# Side-chain swaps in a minibinder against a class I SAM-dependent methyltransferase

Target, from Actinomycetes: MTWNGDEYQARFDRIAAEGGDVHGEAALVRSFAPATVLDAGCGTGRVAIELARHEIAVVGVDVDEAMLATARRRAPQIRWHRHDLAGLDLGLLFDVVVMAGNVPLFTAPGTEAALVAGVAGHVRPGGRLVAGFSLDRGYTLADYDAHCRAAGLALEARYATWSRAPFADGDYAVSVHRKP

Starting binder: MEYSIKHLVEIFDEFGLTEEEIVDMVQDMAERMRARGFSDEEVVDELEYRFGGRFDEEDVEELYEILRAA

Backbone model:
């Protein structure tokens, strides 16, 4: 069977549509009224694309070329950059830097501080770092908060979900840190 | 390979990913997630999350074939 390019595009379009703001990541980020956002660990671009639909200037960064190939196909007008988040230096500052999808858990154990430093360095004064990740997976909120503090950020809020459910003893947290 | 991933290849052919590159991507993610205590079901869920939707039944079956071989 010969491959149909229109069929492949329709499949990717359905994936994009189904992946909209399913968990509320873009809604939470938009609640801070940002003009600029870094989607750090953007994967296939789901959150970045949704934010761009709301006229936010977004840059997406991921180390995985296969994920970025999909992101570039879905939204060629968004700036997609391939780089490890540890050591990242775009030369830009953003109103919000967001890590959606367990981003700190995908770096090698023991390298989380470098990852956090890399992304936090892109938060402008008065801006925010927002991250959601699963708990009890070897990287604790205490360590995350310490790494954020070392990068000059202070905890502003913590939720159980991207829709601001109250945080308790659950297995997931969405944390908002602010750069003074 | 002892299994076929032709449905996944169809998905990613337009992006120039070879069968080997697709397998490497999935196995690399699985390796990282398994190191954190995630199950293979959770690895598949993460892939669906990252692609912004659902793989159909044949896509998911092929993902499990890759994970089983890893």
């Amino acid at each position: 069977m010969t491959w149909n390019g229109d069929e492949y595009q329709a499949r990717f379009d359905r994936i994009a549509a189904e992946g909209g703001d399913v968990h509320g990541e873009a809604a939470l980020v938009r609640s801070f009224a940002p003009a600029t956002v870094l989607d750090a660990g953007c994967g296939t671009g789901r959150v970045a694309i949704e934010l761009a639909r709301h006229e936010i200037a977004v840059v997406g960064v991921d180390v995985d070329e296969a994920m970025l190939a999909t992101a570039r196909r879905r939204a060629p007008q968004i700036r997609w950059h391939r780089h490890d988040l540890a050591g990242l230096d775009l030369g830009l500052l953003f109103d919000v830097v967001v890590m959606a999808g367990n981003v700190p858990l995908f770096t090698a154990p023991g390298t989380e501080a470098a990852l956090v430093a890399g992304v936090a360095g892109h938060v402008r004064p008065g801006g925010r770092l927002v991250a959601g990740f699963s708990l009890d997976r070897g990287y604790t909120l205490a360590d995350y908060d310490a790494h954020c503090r070392a990068a000059g950020l202070a905890l502003e809020a913590r939720y159980a979900t991207w829709s601001r459910a109250p945080f308790a003893d659950g297995d997931y947290a969405v944390s908002v840190h602010r750069k003074p | 390979m002892e299994y076929s991933i032709k449905h996944l290849v169809e998905i990613f052919d337009e992006f120039g990913l070879t069968e080997e590159e697709i397998v490497d991507m999935v196995q690399d993610m699985a390796e990282r997630m398994r190191a954190r205590g995630f199950s293979d079901e959770e690895v598949v869920d993460e892939l669906e999350y990252r692609f912004g939707g659902r793989f159909d039944e044949e896509d998911v079956e092929e993902l499990y074939e890759i994970l089983r071989a890893a």

All structures and binding changes here are computed predictions, unconfirmed by measurement.

## E42W + R50V

The E42W + R50V mutant's predicted grip is looser than the starting design's, which remains the incumbent. The binder's Glu42 formed a salt bridge with the target's Arg137, while its Arg50 lay against target Met67 and Phe106. Tryptophan has no charge and valine little reach, but the mutant's placement is too uncertain to assign blame.

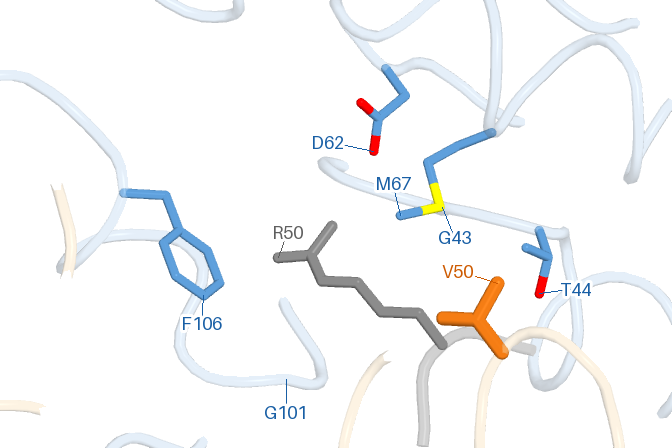
R50V overlaid on the earlier pose near Thr44, Met67 and Phe106, with the old side chain gray, the new one orange and target residues blue. Only one of the repeated predictions is pictured each time, with dashes for its possible hydrogen bonds; the text goes by what most predictions agree on, which may be fewer bonds.

## A35P + E46Q + R50Y

Think of A35P + E46Q + R50Y as a large predicted upgrade, and the new incumbent. The binder's Glu46 only rested against target Phe106; Gln46 adds hydrogen bonds to target Asn102 and the Gly101 backbone, plausibly because an amide can donate them. Tyr50 lays its ring against target Gly43 and Met67, keeping the position's backbone bond to Thr44. Position 35 stays off the interface. The pose also shifts, and no single swap can claim the gain.

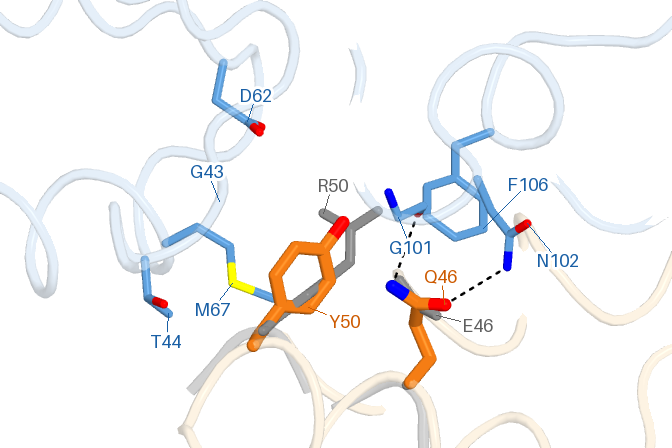
R50Y and E46Q beside target Gly43, Met67, Gly101, Asn102 and Phe106.

## R32W + Y49F

When R32W + Y49F is introduced, the modelled complex is much weaker, so the incumbent stays. The binder's Arg32 paired with target Asp64, and its Tyr49 hydrogen-bonded to target Glu25, Arg46 and the Gly101 backbone. Losing both the charge and the hydroxyl may explain this, though the mutant cannot be placed reliably.

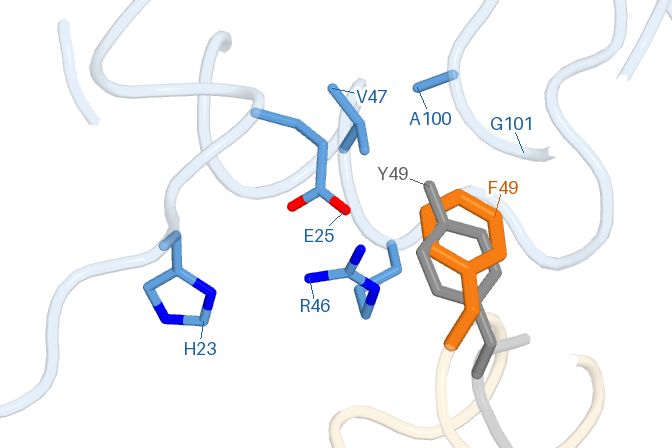
Y49F among target His23, Glu25, Arg46 and Gly101.

## L17M + M29L + G53L

Introduced into the binder, L17M + M29L + G53L leaves predicted affinity about the same, and is not kept. Leu53 reaches target Tyr8 and Arg11, where glycine made no lasting contact. Met17 trades leucine's contact with target Ala66 for a brush with Thr70 and Arg73, while Leu29 meets target Phe106 as methionine did. Gains and losses in the shifted pose may cancel.

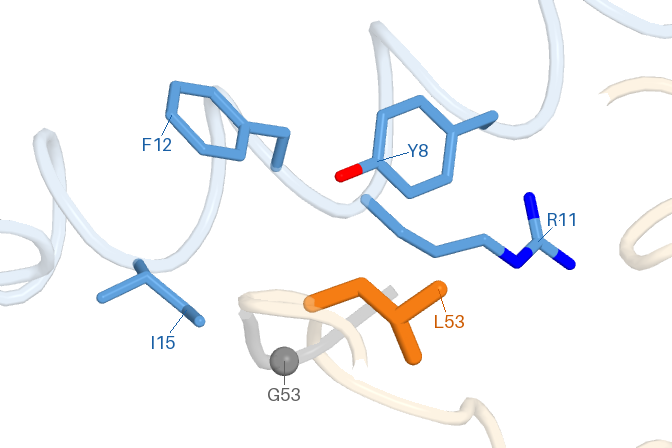
G53L near target Tyr8 and Arg11, with the old binder overlaid on the new pose.

## D13N + R36K + Y50F

The D13N + R36K + Y50F mutant's computed grip is far looser, and the incumbent holds. The binder's Arg36 bonded to the backbone of target Leu105 and Thr107 and formed a salt bridge with Glu112. Lys36 keeps only the Leu105 contacts, suggesting that charge cannot replace arginine's branched set of donors. Phe50 preserves tyrosine's contacts and position 13 has none, making R36K the likeliest cause, although the pose also moves.

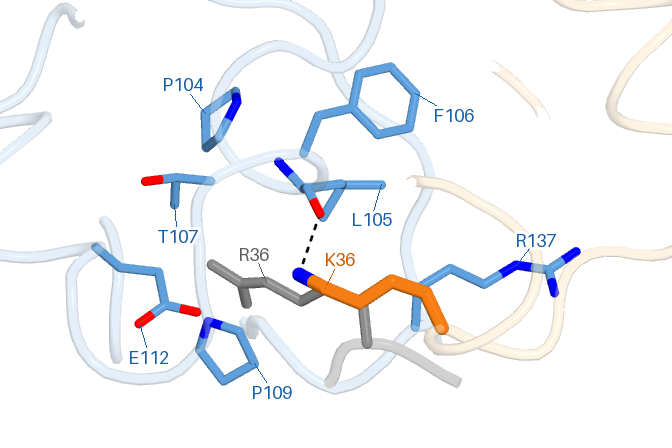
R36K beside target Leu105, Thr107 and Glu112.

## M25I + D28N

Think of M25I + D28N as a predicted upgrade; it becomes the incumbent. The binder's Asp28 sat near another negative charge, the target's Asp64, and Asn28 replaces that likely repulsion with a hydrogen bond. Ile25 covers target Ala66 and Met67 as methionine did. The amide offers the clearer explanation, but neither swap is tested alone.

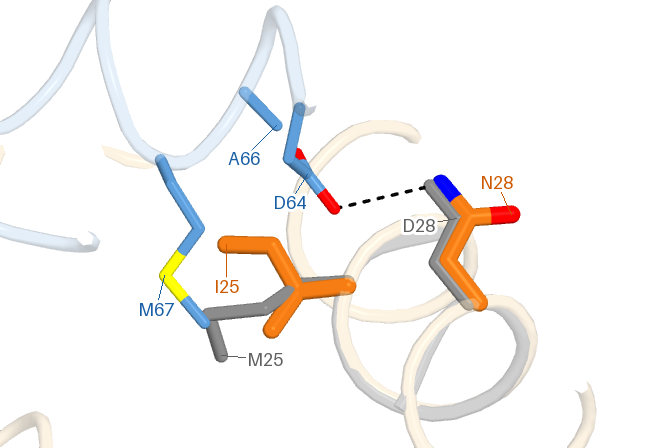
M25I and D28N near target Asp64, Ala66 and Met67, with the old binder overlaid on the new pose.

## I25A + E42R

When I25A + E42R is introduced, the predicted complex is much weaker, and both swaps are dropped. The binder's Ala25 only grazes target Ala66 and Met67, which isoleucine covered. Its Arg42 puts a positive charge beside target Arg137, turning a salt bridge into probable repulsion.

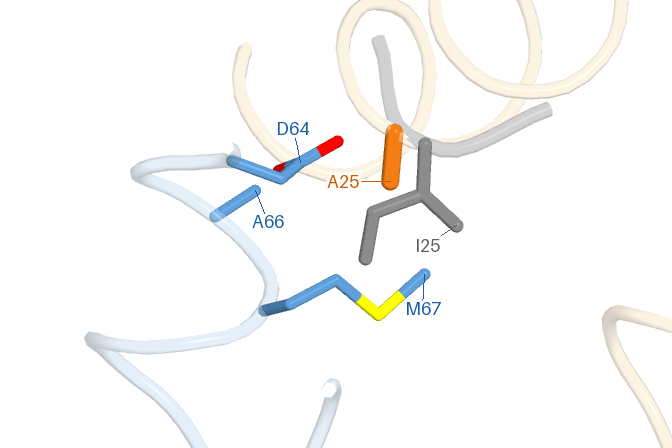
I25A facing target Asp64, Ala66 and Met67.

## E42A + Y49E

Introduced into the binder, E42A + Y49E severely compromises computed affinity, leaving the incumbent in place. Ala42 gives up the bridge to target Arg137. Glu49 hydrogen-bonds to target His23, but loses tyrosine's contacts with target Ala100 and Gly101 and brings a negative charge toward target Glu25. That acid probably prefers a neutral donor such as tyrosine's hydroxyl.

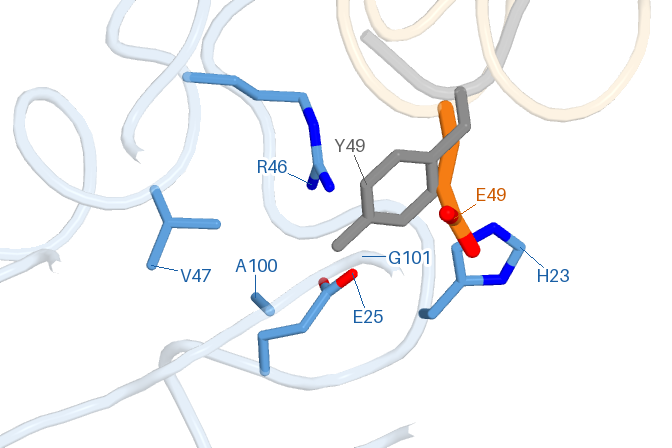
Y49E among target His23, Glu25, Arg46 and Gly101.

## F15A + R32L

The F15A + R32L mutant's predicted grip is far looser, so the incumbent stands. The binder's Phe15 spanned target Phe12, Thr70 and Arg74; of these, alanine reaches only Thr70, though its backbone still bonds to Arg73. Leu32 keeps arginine's contact with target Phe106 but cannot pair with Asp64. Either loss could matter.

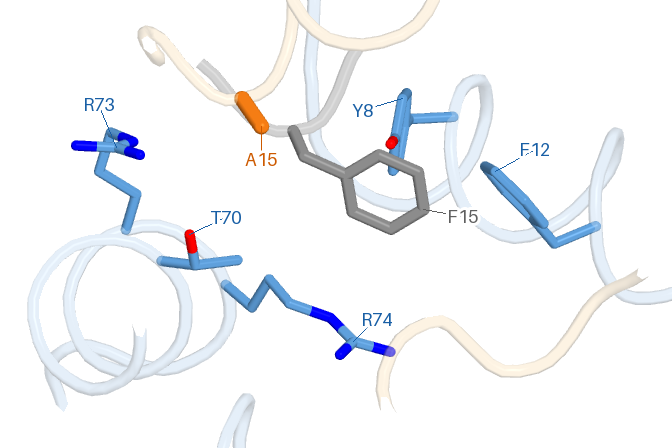
F15A near target Phe12, Thr70, Arg73 and Arg74.

## H7Y + E42L

Think of H7Y + E42L as a predicted downgrade, not carried forward. The binder's His7 only skimmed target Tyr8, and its replacement makes no lasting contact. Leu42 brushes target Arg137 without a salt bridge. Every mutant lacking Glu42 so far fares worse, which points to its charge, though each carries another swap.

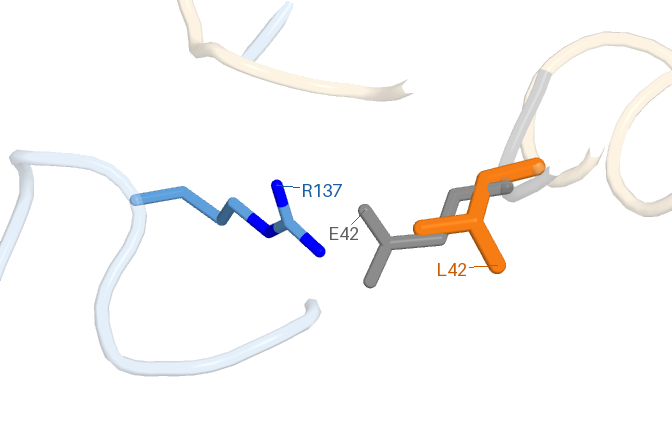
E42L beside target Arg137.

## G16Q + F55M

When G16Q + F55M is introduced, the modelled complex is weaker, and the incumbent remains. The binder's Gln16 keeps glycine's backbone bond to target Arg73 and adds side-chain contact with it. Met55 loses phenylalanine's faint touch on target Arg11, and binder Ile11 leaves target Tyr8 and Phe12. These contacts give no clear explanation; the loop may need glycine's flexibility.

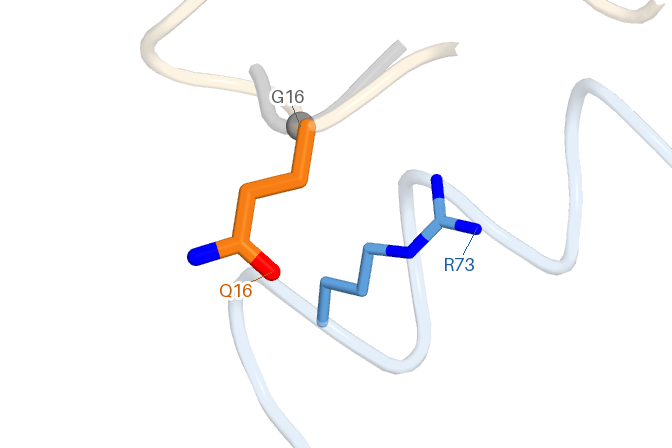
G16Q beside target Arg73.

## R36H + F38M

Introduced into the binder, R36H + F38M sharply lowers predicted affinity and is set aside. His36 retains arginine's bonds to the target's Leu105 and Thr107 backbone but, like lysine, misses Glu112, hinting that this salt bridge matters. Met38 keeps phenylalanine's contacts with target Leu105 and Arg137 but loses Ser134, which may add to the cost.

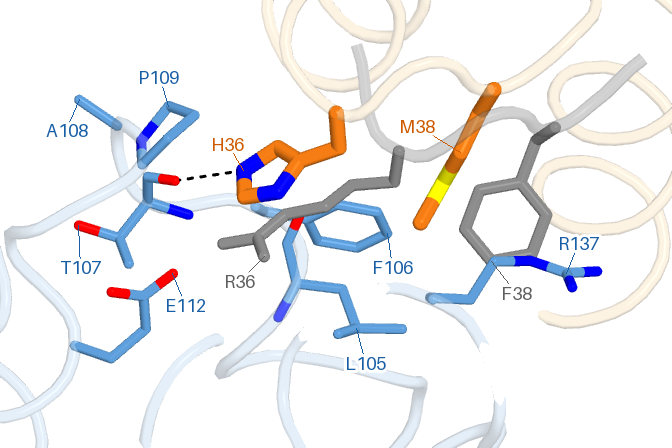
R36H and F38M near target Leu105, Thr107, Glu112 and Arg137.

## L17N + M29L

The L17N + M29L mutant's computed grip is tighter, making it the incumbent. The binder's Leu17 only grazed target Ala66, Thr70 and Arg73, whereas Asn17 hydrogen-bonds to Thr70. Leu29 again preserves the contact with target Phe106. M29L also appeared in the neutral mutant carrying Met17, so the small polar amide is the likelier source of the gain.

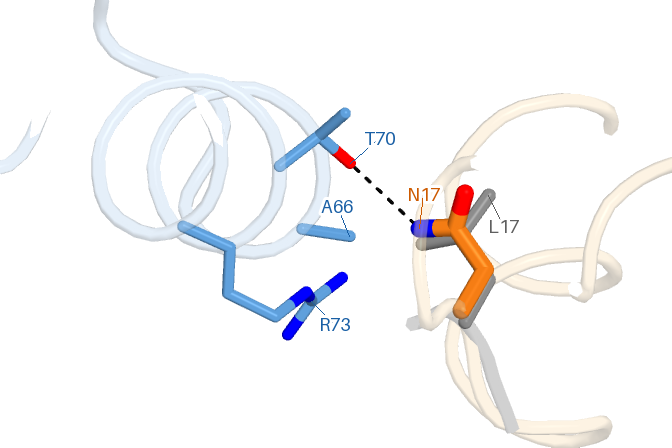
L17N near target Ala66, Thr70 and Arg73.

## S4N + I11A

Think of S4N + I11A as roughly neutral for predicted binding; the incumbent is unchanged. The binder's position 4 stays off the target, and Ala11 loses only isoleucine's slight touch on target Arg11. As the pose shifts, binder Tyr49 gains contacts with target Arg46. Neither swapped position seems to contribute much here.

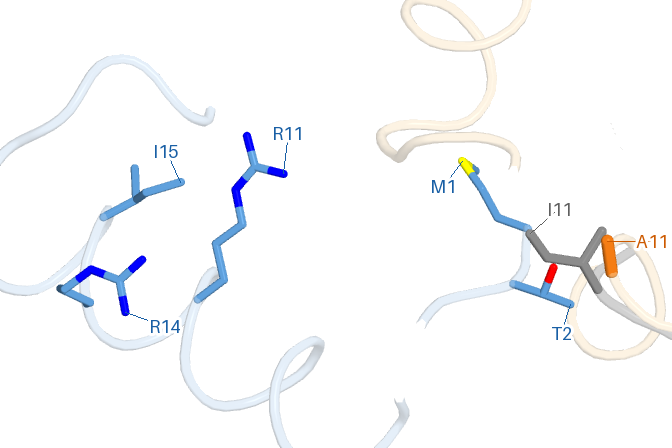
I11A near target Arg11, Arg14 and Ile15.

## R32F + R36Y

When R32F + R36Y is introduced, the predicted complex is much weaker, and the incumbent stays. The binder's Arg32 lay against target Phe106, while its Arg36 held target Leu105, Thr107 and Glu112. Neutral rings cannot form a salt bridge and may fit poorly, but with no trustworthy pose this remains an inference.

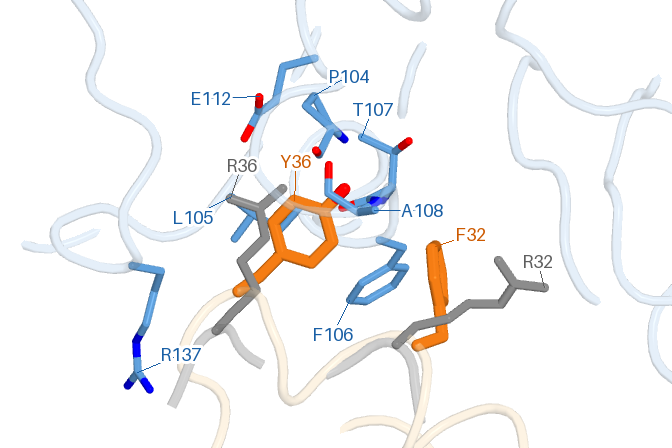
R36Y and R32F overlaid on the earlier pose near target Leu105, Phe106, Thr107 and Glu112.

## What the target wants

The best design carries L17N + M25I + D28N + M29L + A35P + E46Q + R50Y. It is predicted to bind far better than the start, with a confidently modelled interface.

Final binder: MEYSIKHLVEIFDEFGNTEEEIVDIVQNLAERMRPRGFSDEEVVDQLEYYFGGRFDEEDVEELYEILRAA

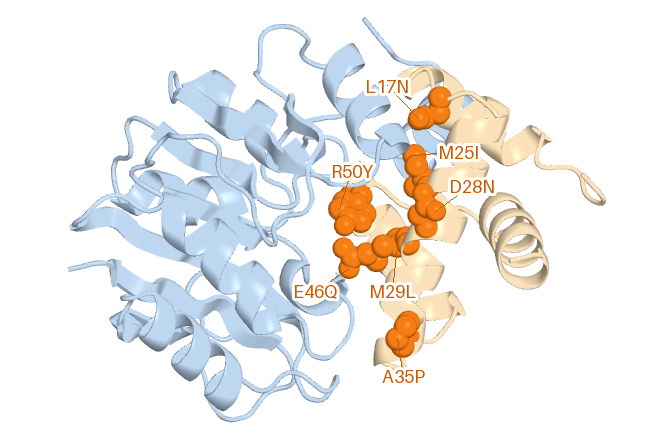
The whole final complex, with the target pale blue, the binder pale orange and side chains that differ from the start as orange spheres.

The predictions favor keeping binder Arg36 for the target's Glu112 and nearby backbone, Glu42 for target Arg137, and Tyr49 for the polar patch around target Glu25. They favor neutral amides at binder positions 17, 28 and 46, facing target Thr70, Asp64 and Asn102 respectively.

Substantial side chains suit the remaining surface: binder Phe15 against target Thr70 and Arg74, Ile25 and Tyr50 against target Met67, and Phe38 against target Leu105. Binder Leu29, Arg32 and Met33 gather around target Phe106.

The predictions disfavor like charges near the target's Glu25, Asp64 or Arg137, alanine at binder positions 15 and 25, and replacing binder Arg32 or Arg36. Because every mutant combines swaps, these preferences for individual positions remain inferences.